# Mutating a nanobody against a KfrA DNA-binding domain protein

The target is a KfrA N-terminal DNA-binding domain-containing protein from Vibrionaceae.

Target sequence: MASQERTDQLIKLVKKAGSVRKAERIINDFKGVAPTKSSIDRALRGSGTDYSVQCIIDDLTNAIAMTNQD

Starting nanobody, numbered sequentially: QVQLQESGGGLVQAGGSLRLSCAASGRTSDIDAMGWFRQAPGKEREFVAAILVITNAAKYVDSVKGRFTISRDNSKNTVYLEMNSLKPEDTAVYYCGAIVNLKFGIPRESRYDYWGQGTQVTVSS

A model of the two together, with the target as the first chain:
């Protein structure tokens, strides 16, 4: 149900994180909570709403940008 | 192929305000973050603030929190730094930088792919 554009964007972000499990971990380390692995997996398949996929996109974008892993 | 042009610098008395602008041109669709750094004479370039294009989330160095505000105008590919309650310690050349494709650690100077020429801010006592 989510747009292909949002789905493609999330796929790119998860690849940058390295995996779905790492994406969940990075988000959790950044904000103390994270979407579940299964929620991220469904979003990567195009399931969910534009809103729910955008929330994951925003969380992962912020977590990647603001982390000091390098 | 991104060009960045800073403007808005100048001389201001302590306690005053300035607004810096950074206009991006060229292939701007790939920009994921823009930020401001500053360099005082004899010092290394210091992170001031940055903003993410997608989320508008912002990060500031502690010394400017509450005094400086970073913002952007989506329609004009322009980022602003509103500087209030200026102190002599804020005197520096201010540089705009841009990150193409999101990277870890946006306060790090090495993450920025493009830089402007800089604009001088001088705060007199």
């Amino acid at each position: 149900m989510a747009s292909q554009e949002r789905t493609d964007q999330l796929i790119k972000l998860v690849k940058k994180a390295g995996s779905v499990r790492k994406a969940e971990r990075i988000i959790n380390d950044f904000k103390g909570v994270a979407p579940t692995k299964s929620s991220i997996d469904r979003a990567l398949r195009g399931s969910g709403t534009d809103y729910s996929v955008q929330c994951i996109i925003d969380d992962l974008t912020n977590a990647i940008a603001m982390t000091n892993q390098d | 192929q991104v060009q960045l042009q800073e403007s808005g610098g100048g001389l201001v008395q302590a306690g005053g305000s300035l607004r810096l602008s950074c206009a991006a041109s060229g292939r701007t669709s790939d920009i994921d973050a823009m930020g401001w750094f500053r360099q005082a004479p004899g010092k290394e370039r210091e992170f001031v603030a940055a903003i993410l294009v997608i989320t508008n989330a912002a990060k500031y160095v502690d010394s400017v929190k509450g005094r400086f505000t970073i913002s952007r105008d989506n329609s004009k590919n322009t980022v602003y730094l509103e500087m209030n309650s200026l102190k002599p310690e804020d005197t520096a050349v201010y540089y705009c930088g841009a990150i193409v494709n999101l990277k870890f650690g946006i306060p790090r100077e090495s993450r920025y792919d493009y830089w402007g020429q800089g604009t001088q801010v001088t705060v007199s006592s």

All structures and binding outcomes here are computed predictions, not experimental measurements.

## Trial 1: F104L and G105M

In the binder's CDR3, Phe104 rests against target Ile26, Ile64, Thr67 and Gln69, while Gly105 makes backbone hydrogen bonds with target Ala65 and Thr67. With F104L and G105M in the parent, predicted binding weakens, so both are dropped. The variant has no reliable placement. Methionine may crowd the close backbone approach that glycine allows, though neither mutation is tested alone.

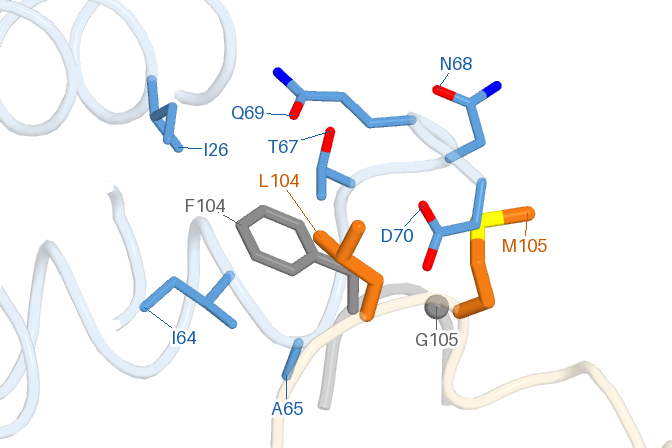
F104L and G105M on the parent's pose near target Ile64, Ala65 and Thr67, with old side chains gray, new ones orange and target residues blue. Dashes in these pictures mark polar contacts in a single prediction; the description keeps to bonds found in a majority of the models.

## Trial 2: K59M, N101F and K103I

Binder Lys59 in CDR2 lies against target Met66. In CDR3, Asn101 has no regular partner and Lys103 grazes target Ile64 and Ala65. The affinity prediction is a decline from the parent, which stays. The binding mode is uncertain, but three new hydrophobic side chains apparently find nothing to repay the loss of polar ones.

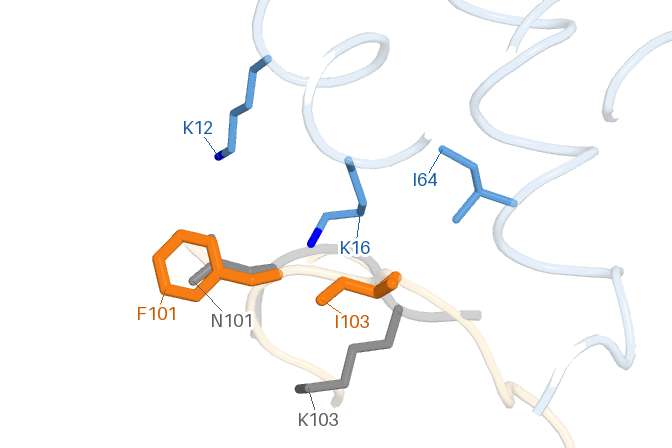
N101F and K103I on the parent's pose, with target Lys12, Lys16 and Ile64.

## Trial 3: K59M, K103I and I106V

The same lysine replacements now accompany a shorter side chain at binder Ile106, which covers target Ala65 and Met66 and pairs with the Ala65 backbone. These mutations leave a weaker predicted binder and are discarded. No clear arrangement emerges. Valine could thin the packing, but losing either lysine might also matter.

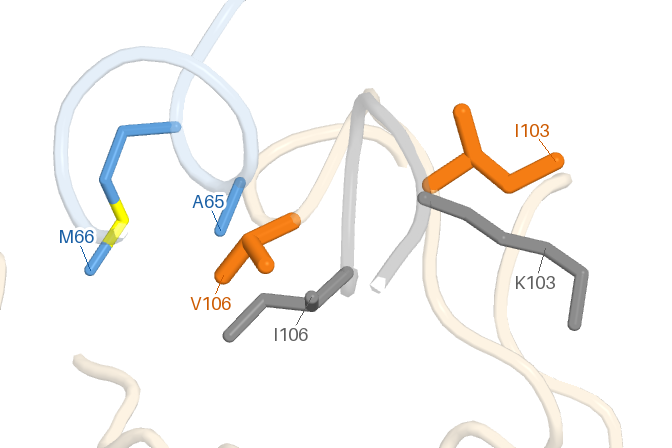
I106V and K103I beside target Ala65 and Met66.

## Trial 4: N101T, F104Y and R108V

This CDR3 set alters the unengaged Asn101, adds a hydroxyl to Phe104 beside target Ile26 and Ile64, and replaces Arg108, which brushes target Asn68, Gln69 and Asp70. If the binder takes these on, its engagement is expected to suffer, so the parent stands. The new contacts are unresolved. One plausible cost is removing a positive charge near the target's acidic end.

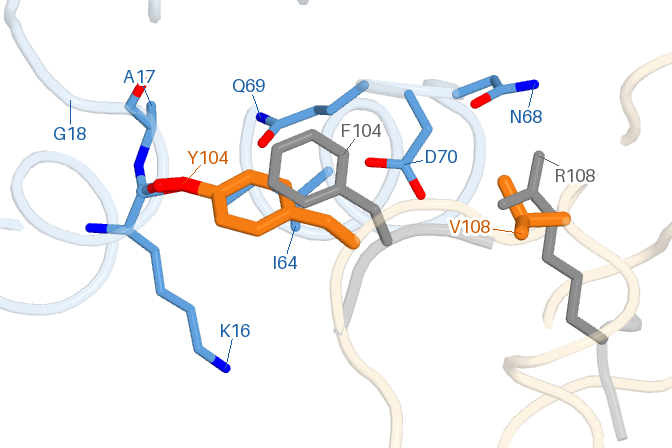
F104Y and R108V with target Ile64, Asn68, Gln69 and Asp70.

## Trial 5: F104M, G105T and P107T

Alongside binder Phe104 and the backbone-pairing Gly105, this changes Pro107, which only skims target Ala65. Checked in silico, the set looks like a downgrade and is not kept. Its docking is unsettled. Replacing both a glycine and a proline could reshape the stretch of CDR3 that follows the target's helix end.

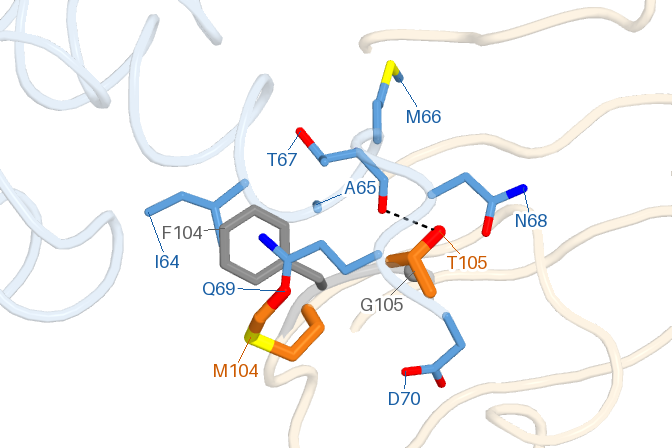
F104M and G105T near target Ile64, Ala65 and Thr67.

## Trial 6: K103F and R108L

Both binder residues are peripheral, with Lys103 near target Ile64 and Ala65 and Arg108 near target Asn68 through Asp70. The computed result is weaker binding, and the parent is retained. No dependable complex appears. Such light contacts explain little, although these edge positions may prefer charged side chains to oily ones.

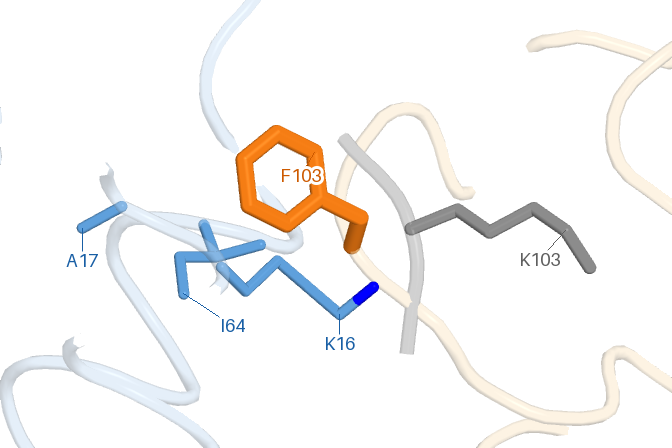
K103F on the parent's pose, with target Lys16, Ala17 and Ile64.

## Trial 7: G105A and R111M

Binder Gly105, paired with the backbone of target Ala65 and Thr67, gains a methyl group. Binder Arg111, salt-bridged to target Asp70, becomes neutral. When both enter the parent, modelled binding weakens, and they are rejected. The variant cannot be placed with confidence. Methionine cannot form that salt bridge, and even alanine may be too bulky at 105.

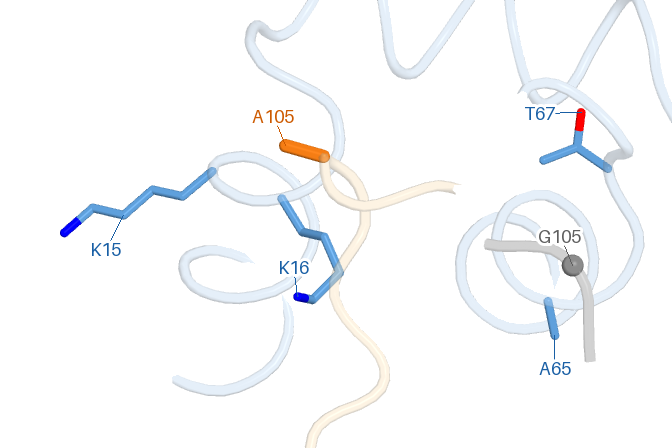
G105A on the parent's pose beside target Ala65 and Thr67.

## Trial 8: K103I and F104L

Binder Lys103 borders target Ile64 and Ala65, and Phe104 spans target Ile26, Ile64, Thr67 and Gln69. Gly105 is untouched this time. Predicted affinity falls relative to the parent, so neither mutation carries forward. Without a trustworthy pose, the cause is open. Both have appeared in earlier losses, always with other changes.

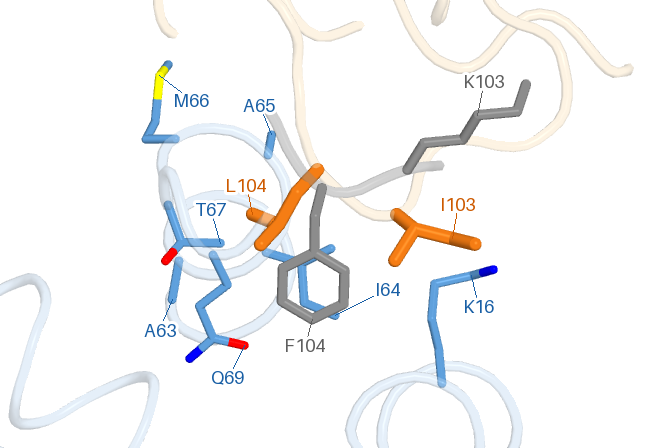
F104L and K103I on the parent's pose near target Ile64, Thr67 and Gln69.

## Trial 9: T55G, F104L and P107H

Binder Thr55 in CDR2 sits against target Asp58, Thr61 and Asn62 and hydrogen-bonds to Asn62. Phe104 occupies its patch by target Ile26 and Ile64, and Pro107 skims target Ala65. The three mutations yield a stronger predicted binder, which becomes the parent.

The pose shifts. Leu104 keeps the phenylalanine's partners and adds target Asp70, His107 lies against target Asn68, and Gly55 just reaches target Thr61. Binder Asp32 gains a salt bridge to target Lys16, while binder Leu102 loses its backbone hydrogen bond there. Binder Leu52 trades target Asn62 and Met66 for Ile64, and binder Ala57 meets target Thr61.

Since F104L also appears in two losing sets, its value probably depends on context. Trimming Thr55 or releasing the proline may let the loops settle where leucine fits.

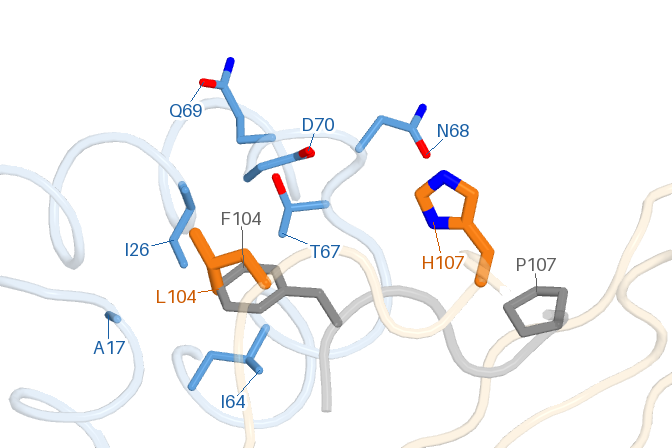
F104L and P107H with target Ile26, Ile64, Asn68 and Asp70.

## Trial 10: D32M, L104V and I106L

Binder Asp32 in CDR1 holds the new salt bridge to target Lys16. Leu104 covers the patch around target Ile64, and Ile106 rests on target Ala65. With these mutations, engagement is predicted to be severely impaired, so the parent stays. No credible pose is found. Methionine gives up the charge pair, and valine may be too short to fill leucine's place.

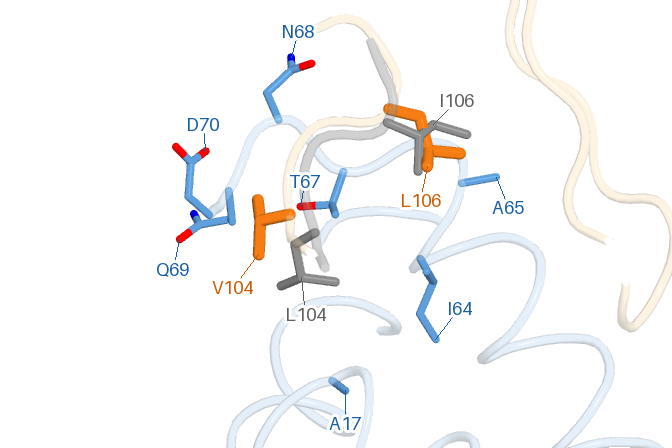
L104V and I106L on the parent's pose near target Ile64, Ala65 and Thr67.

## Trial 11: I54T, A58I and H107L

In CDR2, Ile54 contacts target Leu13 and Ala58 grazes target Ala65 and Met66. In CDR3, His107 leans on target Asn68. The in silico check shows a large downgrade, and the set is dropped. The geometry is unresolved, but threonine beside a leucine and leucine beside an asparagine both look like poorer chemical matches.

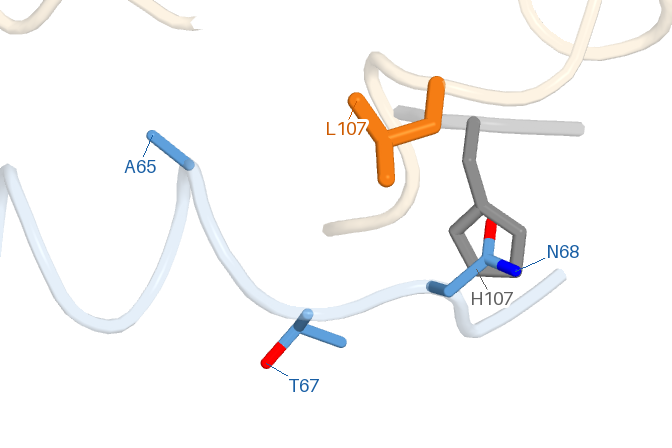
H107L with target Ala65, Thr67 and Asn68.

## Trial 12: S29F and N101D

Binder Ser29 in CDR1 has no lasting target contact, and Asn101 in CDR3 lightly meets target Lys16. Computed binding is tighter, and both mutations join the parent.

Asp101 forms a salt bridge with that lysine, while Phe29 remains unengaged. Aspartate adds a complementary charge with almost no change in shape, making it the likelier contributor. An indirect effect of Phe29 cannot be excluded.

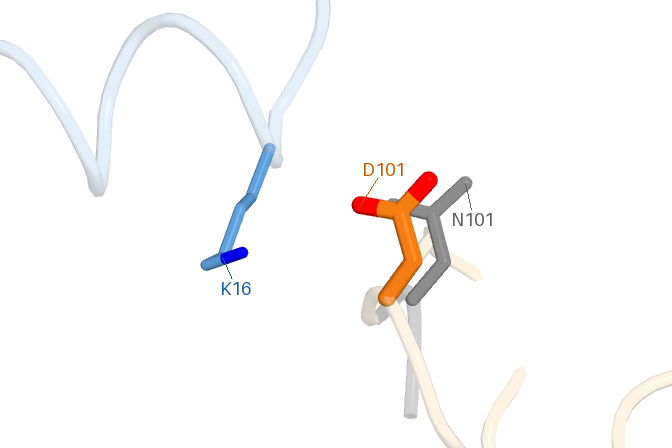
N101D beside target Lys16.

## Trial 13: A58I, I106M and S110G

Binder Ala58 borders target Ala65 and Met66, Ile106 sits on that same alanine, and Ser110 in CDR3 has no regular partner. Introducing these mutations sharply weakens predicted binding, so the parent is unchanged. The modelled placement is unreliable. Glycine at 110 might loosen the loop, but the contacts do not identify a cause.

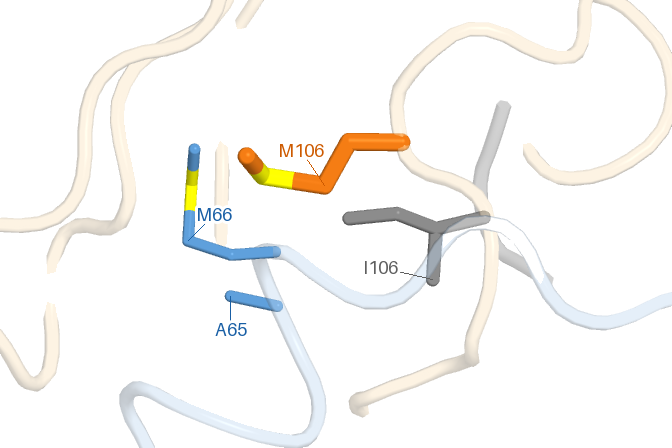
I106M near target Ala65 and Met66.

## Trial 14: D101N, L104F and H107P

These restore three starting residues in CDR3. Asp101 currently pairs with target Lys16, Leu104 contacts target Lys22, Ile26, Ile64, Thr67, Gln69 and Asp70, and His107 meets target Asn68. Predicted affinity declines steeply, and the reversions are rejected. No convincing complex remains. Asparagine forfeits the salt bridge, and phenylalanine and proline may not suit the shifted pose.

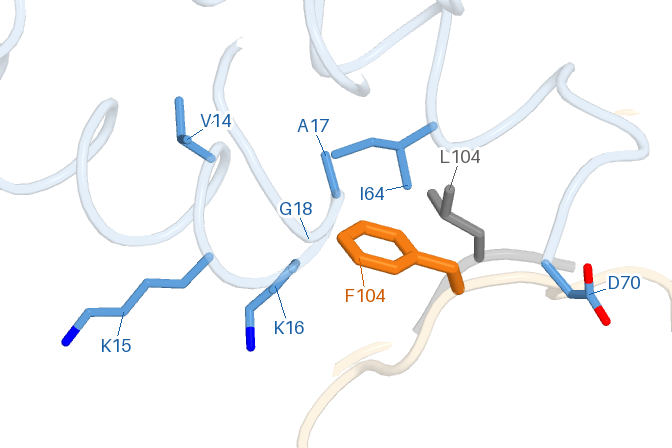
L104F on the parent's pose, with target Lys16, Ala17, Ile64 and Asp70.

## Trial 15: A57M and A58I

Two CDR2 alanines grow: Ala57 against target Thr61 and Asn62, and Ala58 at the edge of target Ala65 and Met66. The pair leaves a much weaker predicted binder and is discarded. Its orientation is poorly defined. Ala57 lies close against the target helix, so methionine may lack room there.

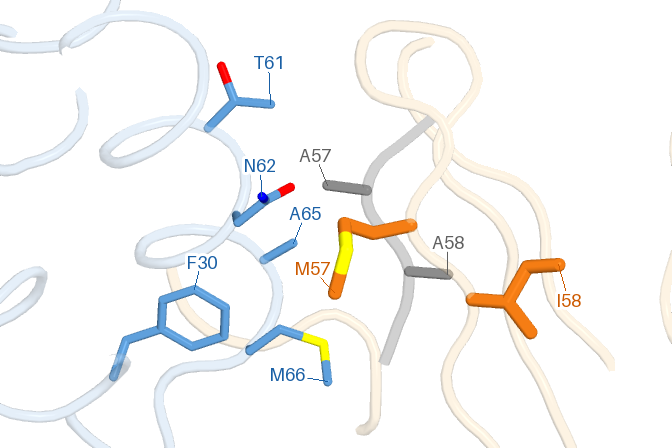
A57M and A58I with target Thr61, Asn62, Ala65 and Met66.

## Trial 16: L102R, I106L and R111Y

In CDR3, Leu102 nestles against target Lys16 and Ile64, Ile106 covers target Ala65, and Arg111 now only brushes target Asp70. Taking on these mutations is expected to impair engagement badly, so the parent stands. No firm pose results. Arginine at 102 would put a positive charge beside the target's lysine and remove hydrophobic packing, a plausible double penalty.

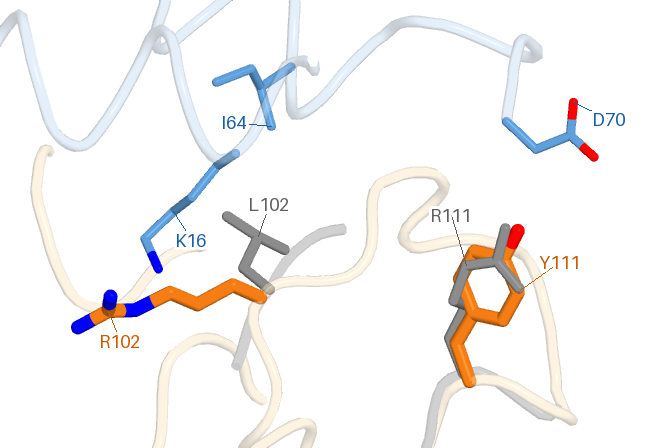
L102R and R111Y on the parent's pose, with target Lys16, Ile64 and Asp70.

## Trial 17: D32E, A58I and I106M

Binder Asp32, salt-bridged to target Lys16, is lengthened by one carbon. Ala58 near target Ala65 and Met66 and Ile106 on Ala65 change as in trial 13. In silico this is a large upgrade, and it becomes the parent.

Met106 keeps the packing on target Ala65 and restores a backbone hydrogen bond to it. Glu32 only grazes target Lys16, and Ile58 only grazes target Met66. CDR2 resettles: its Leu52 meets target Asn62, its Ile54 meets target Thr61, and the backbone of its Asn56 hydrogen-bonds to Asn62. Binder Leu52, Ala57 and Lys59 lose contact with target Ile64, Thr61 and Ala65, respectively.

Trial 13 has the same parent and differs only in carrying S110G instead of D32E. Either Gly110 is costly, Glu32 enables this arrangement, or both. The gain may come from better seating along the helix, but no single mutation can claim it.

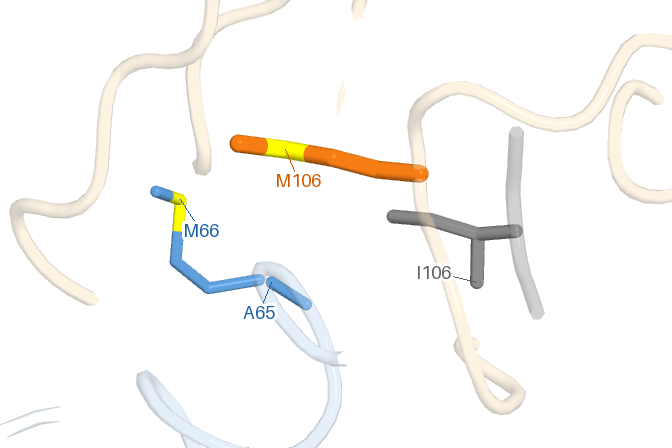
I106M beside target Ala65 and Met66.

## Trial 18: D101G, L104F and R108T

Binder Asp101 pairs with target Lys16, and Leu104 contacts target Ile64, Thr67 and Asp70. Binder Arg108 now forms a salt bridge to Asp70 and a hydrogen bond to the backbone of target Asn68. Computed binding is far weaker, and the parent is kept. The new contacts cannot be read reliably, but removing two salt bridges while enlarging residue 104 plausibly unseats CDR3.

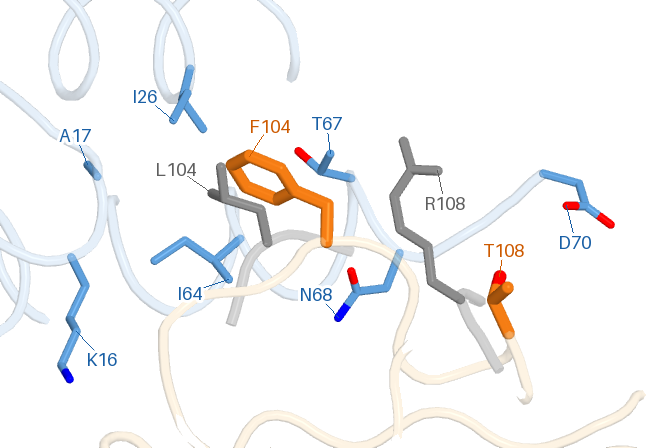
L104F and R108T with target Ile64, Thr67, Asn68 and Asp70.

## The final design and what the target wants

The best design comes from trial 17 and carries S29F, D32E, T55G, A58I, N101D, F104L, I106M and P107H. It is predicted to bind far better than the starting nanobody, with a confidently modelled interface.

Final sequence: QVQLQESGGGLVQAGGSLRLSCAASGRTFDIEAMGWFRQAPGKEREFVAAILVIGNAIKYVDSVKGRFTISRDNSKNTVYLEMNSLKPEDTAVYYCGAIVDLKLGMHRESRYDYWGQGTQVTVSS

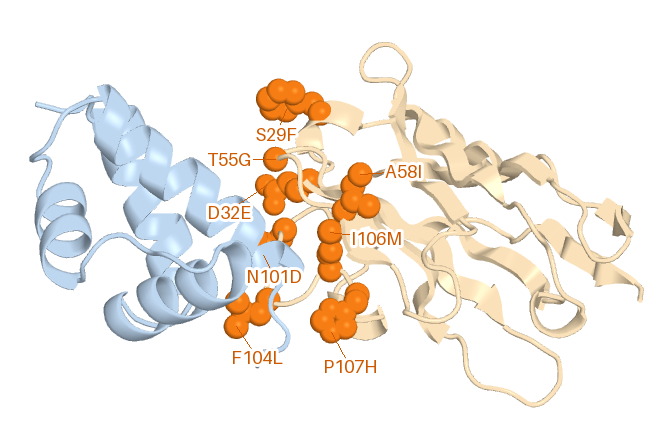
The final complex, with the target pale blue, the binder pale orange and side chains that differ from the start as orange spheres.

The predictions favor a binder that follows the target helix from Thr61 to Met66 and continues along the tail to Asp70. CDR3 supplies aliphatic packing, with Leu102 on target Ile64 and Ala65, Leu104 on target Ile64, Thr67 and Asp70, and Met106 on target Ala65. The backbones of binder Gly105 and Met106 hydrogen-bond to those of target Ile64 and Ala65, respectively. Complementary charges flank this core: binder Asp101 for target Lys16, and binder Arg108 for target Asp70.

In CDR2, the favored arrangement has hydrophobic Leu52 and Ile54 against target Thr61, with Asn56 and the backbone of a small Ala57 hydrogen-bonding to target Asn62. Binder Lys59 reaches target Met66 and Asn68 with packing and hydrogen bonds.

The predictions discourage replacing binder Gly105, enlarging Ala57, putting positive charge near target Lys16, removing either flanking salt bridge, or making binder Lys59 and Lys103 hydrophobic. Each warning rests on combined mutations, and F104L, A58I and I106M show that the same mutation can appear in both losing and winning sets.